# Editing a nanobody against a Desulfovibrio ASCH domain-containing protein

The target was an ASCH domain-containing protein from unclassified Desulfovibrio.

Target sequence: MILPTISIMQPWPYAIFHLGKDFENRSWRLPPQYDGVPVLIHTGKKVDKPGLMYLNLEAGFTIPSDLPLGGIVGFAVFTIQCGRRRTSDWAAHGLHNWPIVASGELPFHPCKGSLGFFKVSYPHPLPEEVYVNRY

Starting nanobody, numbered sequentially along the chain: QVQLVETGGGLVQPGGSLKLSCAASGSLGSGGAVGWYRQAPGKQRELVATMAIRDRIKSEDSVKGRFTISRDNAKNTVYLQMNSLKPEDTAVYYCNADTYGQDALDYWGQGTQVTVSS

Modelled complex:
């Protein structure tokens, strides 16, 4: 199945799937065509080492040393609905905060990433959560 | 686009107290850290105290028990209560807010002077 995809550096997909990270933070707004749409999460080979040290040492999380890199690791559903007020430790100051309303790990699929949103043919069966629409 | 503005610095006698404030133009709760650093003349900037998510605090050993970091999310403000001040605490105190991830940002205030002298 061909799905829209965005790259996110580890360990932030792990935080989305396992640590309750409920916002993605970007210097640009979520494009309206991806509002409420299942998006694959790709991770490149680069790790955000300062973020990993922050999560382990300052925030007190235990992060696995063998996180998957260089492919599809899961999915998320983002929204642009502005009328809901959310308070979250995961909403970064000074960036556009994209609420995450659904997410989950998927079987790893190695592939190249691209800037912004791009398309990937995902070869594995998709769980029911991928098809949950907000409306 | 984030602005951090420190206030509360000044001249104080040894053993005195000051409360520093750092007001932000937006939310301070981010997947990063907020807090205070200081730089004395001729020295490198050093950590004083930071607060991570879930209100986890990291402080320099020389200020533990004397300095307390706190925040008020409703006012987008972080505070540093400084008690039992010593001449060695004389420095410019900077507010800092970090974010992490794809578009990581690092914000610094202009600093506020704290002088501890008789």
């Amino acid at each position: 199945m061909i799905l829209p995809t965005i790259s996110i550096m580890q360990p932030w997909p792990y935080a989305i799937f396992h640590l309750g990270k409920d916002f993605e933070n970007r210097s640009w707004r979520l494009p309206p065509q991806y509002d409420g749409v299942p998006v694959l999460i790709h991770t490149g080979k680069k790790v955000d080492k300062p973020g990993l040290m922050y999560l382990n040492l300052e925030a007190g999380f235990t992060i696995p040393s063998d996180l998957p890199l260089g492919g599809i690791v899961g999915f998320a559903v983002f929204t642009i609905q502005c009328g809901r007020r959310r308070t979250s430790d995961w909403a970064a100051h000074g960036l556009h905060n994209w609420p995450i309303v659904a997410s989950g790990e998927l079987p790893f699929h190695p592939c190249k990433g691209s800037l912004g949103f791009f398309k990937v043919s995902y070869p594995h069966p998709l769980p029911e959560e991928v098809y949950v629409n907000r409306y | 686009q984030v602005q951090l503005v420190e206030t509360g610095g000044g001249l104080v006698q040894p053993g005195g107290s000051l409360k520093l404030s750092c007001a932000a133009s937006g939310s301070l709760g981010s997947g990063g850290a907020v807090g205070w650093y200081r730089q004395a003349p001729g020295k490198q900037r050093e950590l004083v105290a930071t607060m991570a998510i879930r209100d986890r605090i990291k402080s320099e050993d020389s200020v533990k028990g004397r300095f307390t970091i706190s925040r008020d999310n409703a006012k987008n403000t972080v505070y540093l209560q400084m008690n039992s001040l010593k001449p060695e605490d004389t420095a410019v105190y900077y507010c800092n807010a970090d974010t992490y991830g794809q578009d990581a940002l690092d914000y610094w205030g202009q600093g506020t002077q704290v002088t501890v002298s008789s």

All structures and binding outcomes here were predicted by computation, and none was measured.

## S30D+G32D

S30D+G32D, in CDR1, scored far below the starting design. The backbones of S30 and G32 had hydrogen-bonded to target D89 and Y54, respectively, but the variant had no reliable pose. Placing carboxylates near the acidic D89 may have caused repulsion.

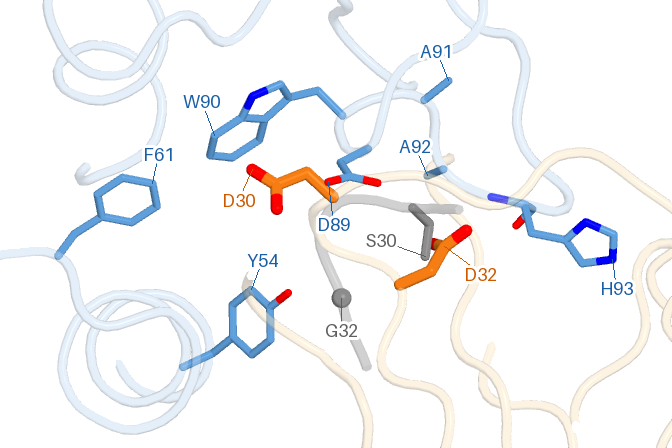
S30D+G32D overlaid on the earlier pose near target Y54 and D89, with old side chains gray, new ones orange and target residues blue. Here and below, any dashes link polar atoms that lie close in one sampled model; a bond that most other predictions lack is treated as absent in the text.

## G31L+A52G

G31L+A52G was predicted to bind far worse than the start. G31 in CDR1 had paired backbones with target D89, while A52 in CDR2 rested against target Y54 and E58. No dependable complex emerged; leucine may have crowded one site, or glycine loosened the other.

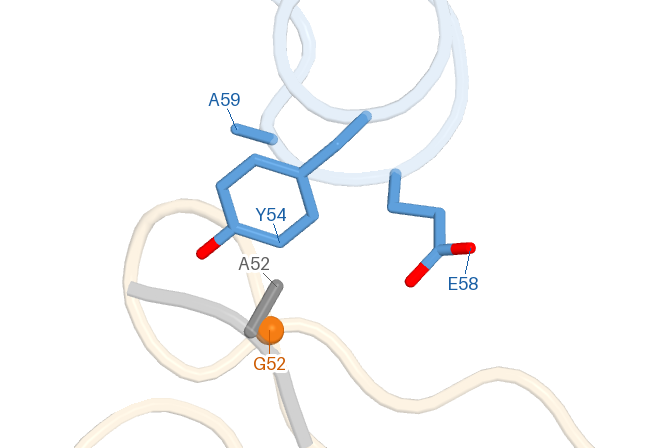
A52G overlaid on the earlier pose beside target Y54, E58 and A59.

## S30D+G31N+I53R+Y100Q

Spanning all three CDRs, S30D+G31N+I53R+Y100Q heavily underperformed the start in silico and could not be placed confidently. Besides altering the stretch bonded to target D89, it replaced I53, which had packed against target A59, F61, D89 and W90, and Y100, which had covered target W12, P50, G51 and Y54. Polar replacements plausibly suited these largely nonpolar patches poorly.

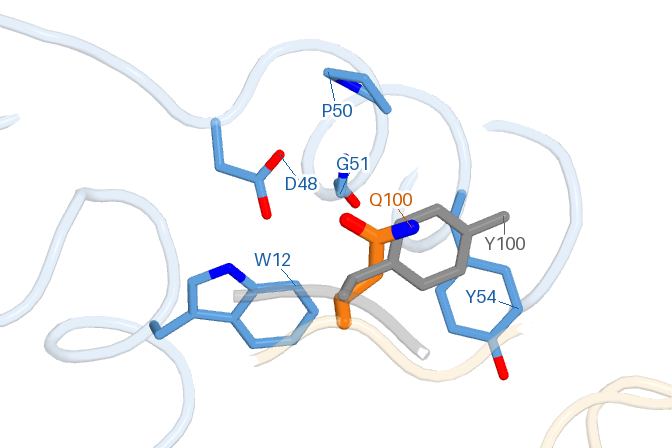
Y100Q overlaid on the earlier pose among target W12, P50, G51 and Y54.

## R54M+Y107I

R54M+Y107I scored far below the start. In CDR2, R54 had hydrogen-bonded to the backbone of target A59, which a methionine side chain cannot replicate. In CDR3, Y107 had leaned on target H93. With the new pose uncertain, either loss could have mattered.

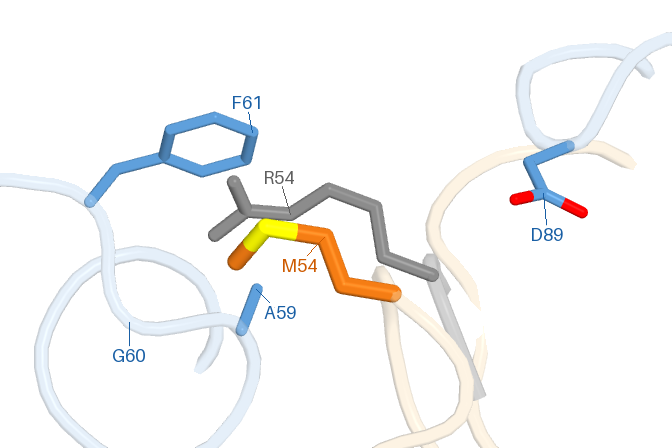
R54M overlaid on the earlier pose near target A59, G60 and F61.

## S30W

The CDR1 edit S30W outperformed the start in silico and became the running best. Position 30 exchanged its backbone bond to target D89 for packing against target H93, whose ring suits an aromatic partner. Nearby, binder L28 gained contact with target A91 and N97, and binder G29 paired backbones with H93, suggesting that the benefit involved the whole loop settling differently.

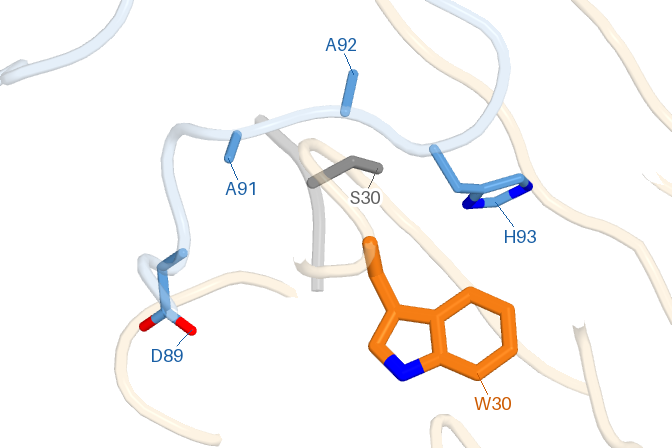
S30W beside target D89, A91, A92 and H93.

## G29Y

G29Y, also in CDR1, was predicted to bind worse than the running best. Tyrosine only grazed target H93, losing glycine's backbone bond, and binder L28 left target A91 and N97. The bulky ring probably displaced the loop, at a cost that a new bond from binder Y107 to the H93 backbone did not repay.

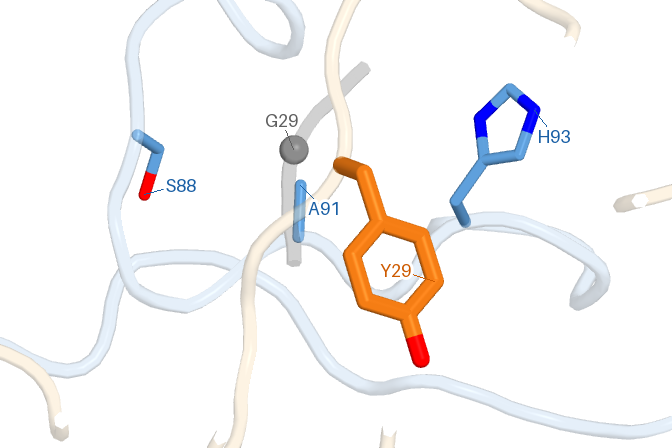
G29Y near target S88, A91 and H93.

## L28I+I53G

With L28I+I53G, the design scored far below the running best and lacked a trustworthy pose. L28 in CDR1 had touched target F23, A91 and N97, and isoleucine changed its branching. Glycine removed the CDR2 side chain lying against target F61 and W90, chemically the more drastic edit, though neither was tested alone.

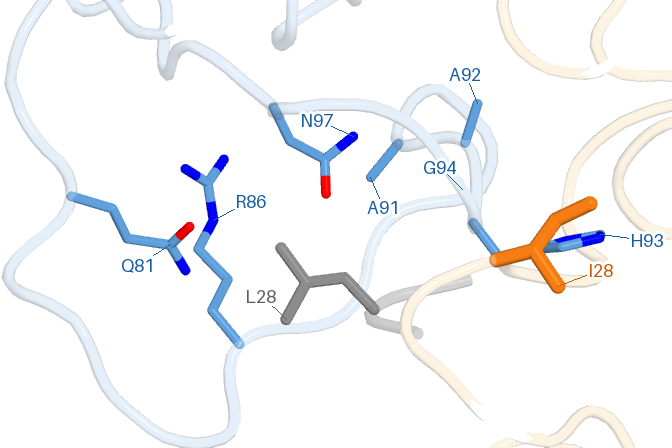
L28I overlaid on the earlier pose near target A91, H93 and N97.

## L28D+W30N+R54V+Q102F

L28D+W30N+R54V+Q102F underperformed the running best in silico by a wide margin. It replaced CDR1's hydrophobic packing groups with polar ones and removed the arginine bonded to the backbone of target A59 and G60. In CDR3, phenylalanine could not reproduce Q102's hydrogen bond to the backbone of target M9. No reliable structure showed which loss dominated.

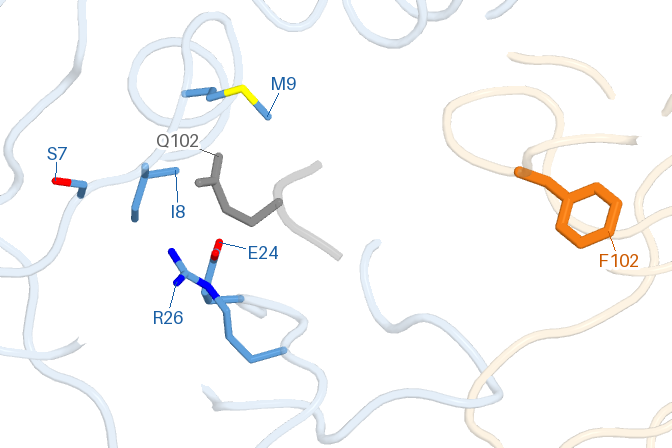
Q102F overlaid on the earlier pose beside target I8, M9 and R26.

## D98R+L105R

The CDR3 pair D98R+L105R scored above the running best and was carried forward with S30W. D98 had made no stable contact, whereas R98 formed a salt bridge with target E58. R105 kept leucine's packing on target L95 but not on G94. Charge complementarity was a plausible explanation, although the edits were not separated.

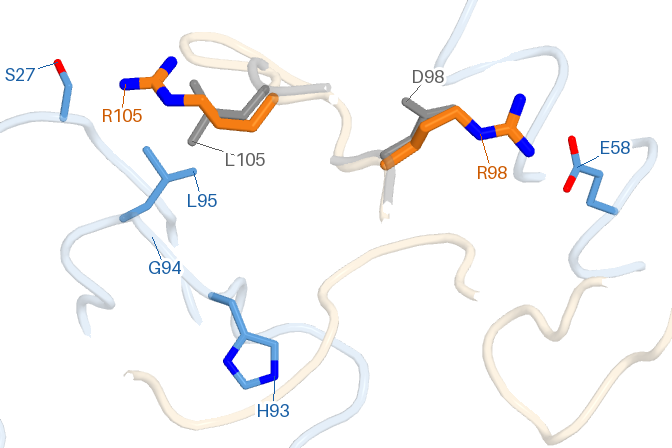
D98R+L105R with target E58, G94 and L95.

## A52Y

A52Y, in CDR2, was predicted to bind worse than the running best. Tyrosine reached the same target residues as alanine, Y54 and E58. Binder I53 gained packing on Y54, but binder A24 and G29 lost contacts with target H93, and binder Y100 with target G51. Accommodating the ring may have shifted the other loops.

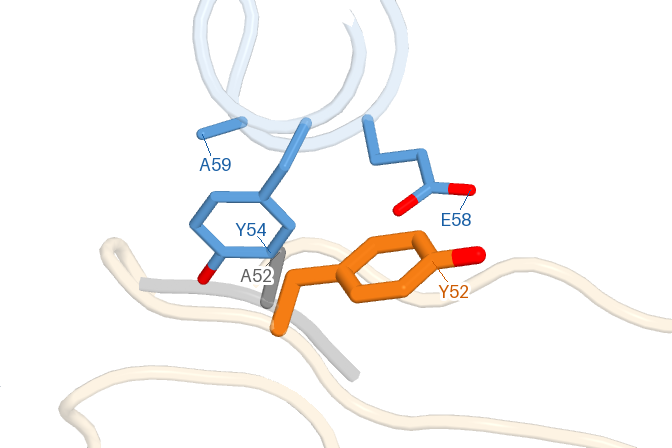
A52Y against target Y54, E58 and A59.

## G31H+G32K+R105F+Y107T

G31H+G32K+R105F+Y107T scored far below the running best. In CDR1, H31 lost glycine's backbone bonds to target D89 and A91. K32 formed a salt bridge with D89, but binder framework residue R71 lost its own. In CDR3, F105 spread over target H93, G94 and L95, while T107 made no lasting contact. The new interactions apparently could not replace the original network around D89.

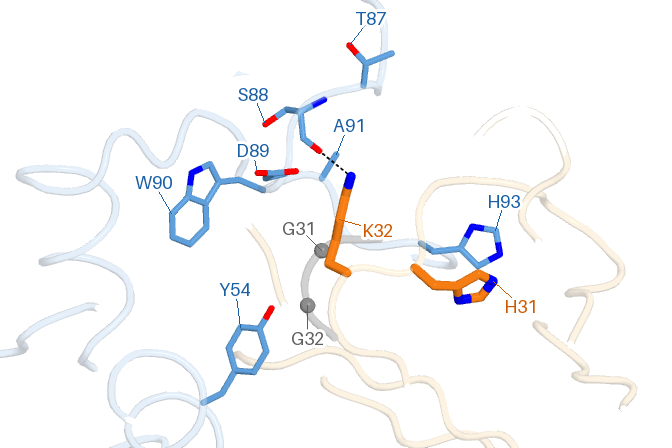
G31H+G32K near target Y54, D89, A91 and H93.

## G26D+Y100N+D103A+R105T

In silico, G26D+Y100N+D103A+R105T greatly underperformed the running best, and its placement was uncertain. G26 in CDR1 had only brushed target H93. The CDR3 edits seemed likelier causes: they removed Y100's ring, D103's hydrogen bonds to target S27, and the long side chain resting on target L95.

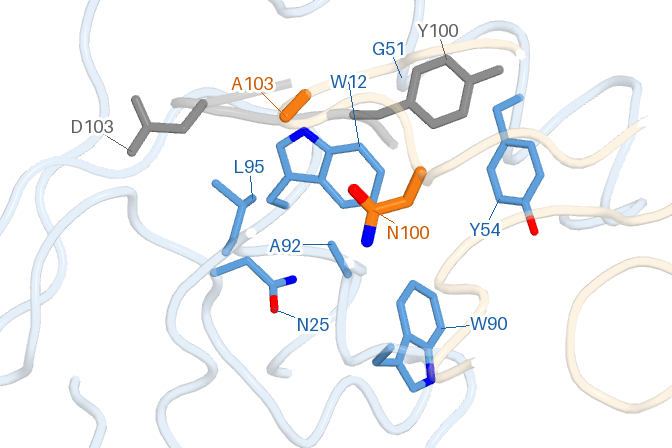
Y100N+D103A with target W12, G51, Y54 and L95.

## G26N+L28F

G26N+L28F, in CDR1, scored about level with the running best and was not kept. N26 made no consistent contact. F28 retained leucine's packing, by then on target R85, and added contact with target N97 and a backbone bond to target S88. The contacts did not explain why these additions brought no clear gain.

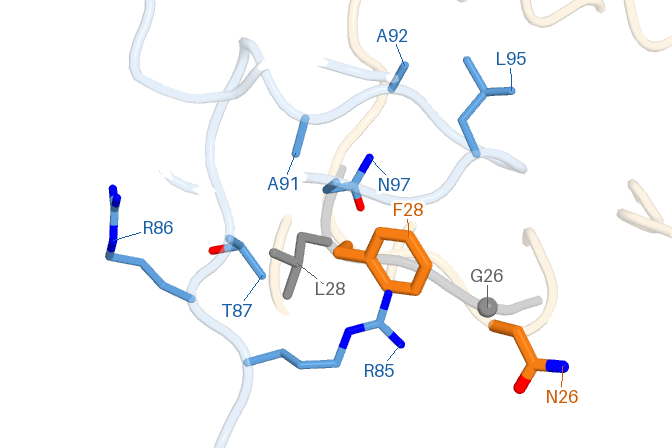
G26N+L28F near target R85, A91 and N97.

## G31Y+G32S+A33P+R56Y

G31Y+G32S+A33P+R56Y was predicted to bind far worse than the running best. In CDR1, Y31 traded backbone bonds to target D89 and A91 for packing, S32 lost the backbone bond to target Y54, and P33 stayed against Y54. In CDR2, Y56 added contact with target E58, but binder W30 left target H93. Replacing the glycines may have prevented CDR1 from lying close to the target.

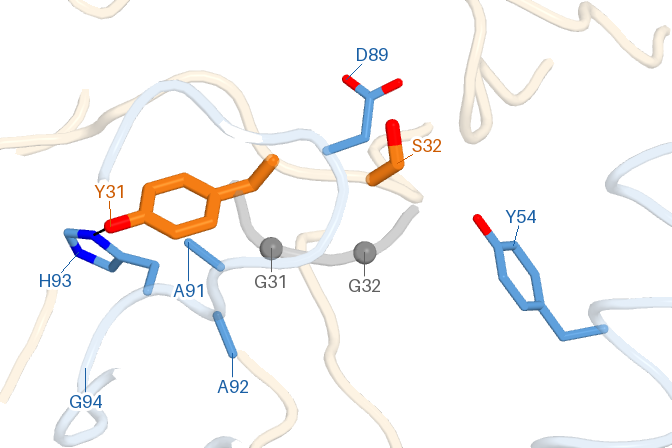
G31Y+G32S near target Y54, D89 and H93, with the old binder overlaid on the new pose.

## S27P+G29S+A33P+I53M

S27P+G29S+A33P+I53M outperformed the running best in silico and replaced it. In CDR1, P27 added packing on target H93, and P33 remained on target Y54. S29 kept the backbone pairing with H93 while its small side chain hydrogen-bonded to the backbone of target S88 and A91. In CDR2, M53 held target D89 and W90 but released A59 and F61. Binder G31 lost its bond to A91, and binder R54 its bond to D89. Serine's bonds and stiffening by proline may have outweighed those losses, though no edit was isolated.

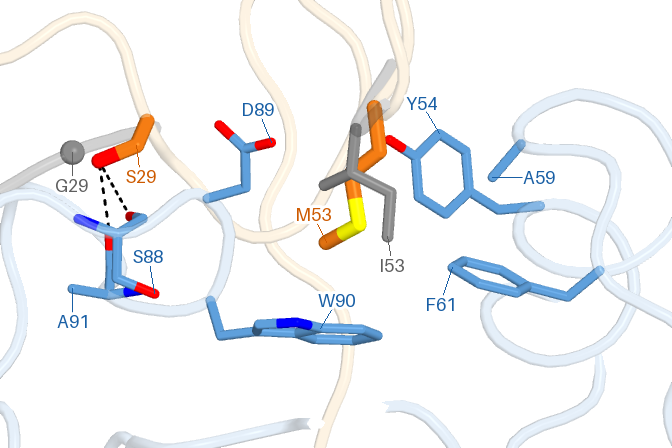
G29S+I53M among target Y54, S88, D89, W90 and A91.

## G26F+R56Y+Y100F+G101T

G26F+R56Y+Y100F+G101T scored far below the running best and gave no credible pose. It put rings at CDR1 position 26, near target H93, and CDR2 position 56, beside target A59. In CDR3, it removed Y100's hydroxyl and the glycine whose backbone had bonded to target D48. Threonine may have strained that loop, but the cause remained unresolved.

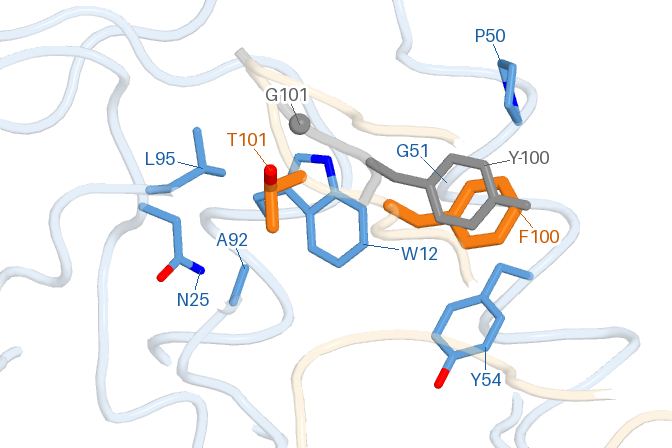
Y100F+G101T near target W12, P50, G51 and Y54.

## The final design

The overall best carried S27P+G29S+W30 in CDR1, with that tryptophan coming from S30W, together with A33P+I53M+D98R+L105R. It was predicted to bind far better than the start, with a confidently modelled interface.

Final sequence: QVQLVETGGGLVQPGGSLKLSCAASGPLSWGGPVGWYRQAPGKQRELVATMAMRDRIKSEDSVKGRFTISRDNAKNTVYLQMNSLKPEDTAVYYCNARTYGQDARDYWGQGTQVTVSS

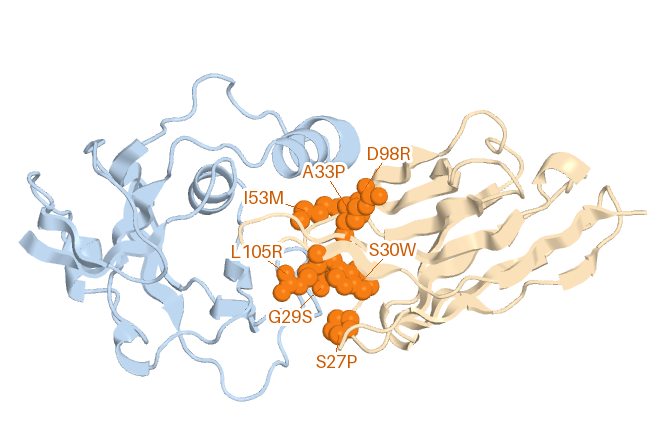
The final complex, with the target pale blue, the binder pale orange and side chains differing from the start as orange spheres.

## What this target wants from a binder

The predictions favored a CDR1 fitted closely to the target stretch from S88 to H93: tryptophan at binder position 30, a small residue at 29 and glycine at 31, with prolines accommodated at 27 and 33. Only S30W showed a benefit in isolation.

In CDR2, they favored alanine over tyrosine at 52, and the better designs had a hydrophobic residue at 53 against target W90 and an arginine at 54 bonding to target backbone. A positive charge near target E58 also accompanied improvement, supplied first by binder R98 and in the final model by binder K58. In CDR3, those designs retained Y100 on the patch around target W12 and Y54, G101 beside target D48, the hydrogen-bonding Q102 and D103, and leucine or arginine at 105 against target L95.

The predictions disfavored tyrosine at binder positions 29 and 52. They also went against variants that placed acids near target D89, replaced binder G31, G32, R54 or Y100, or put glycine or arginine at 53, although those cautions rested on combined edits.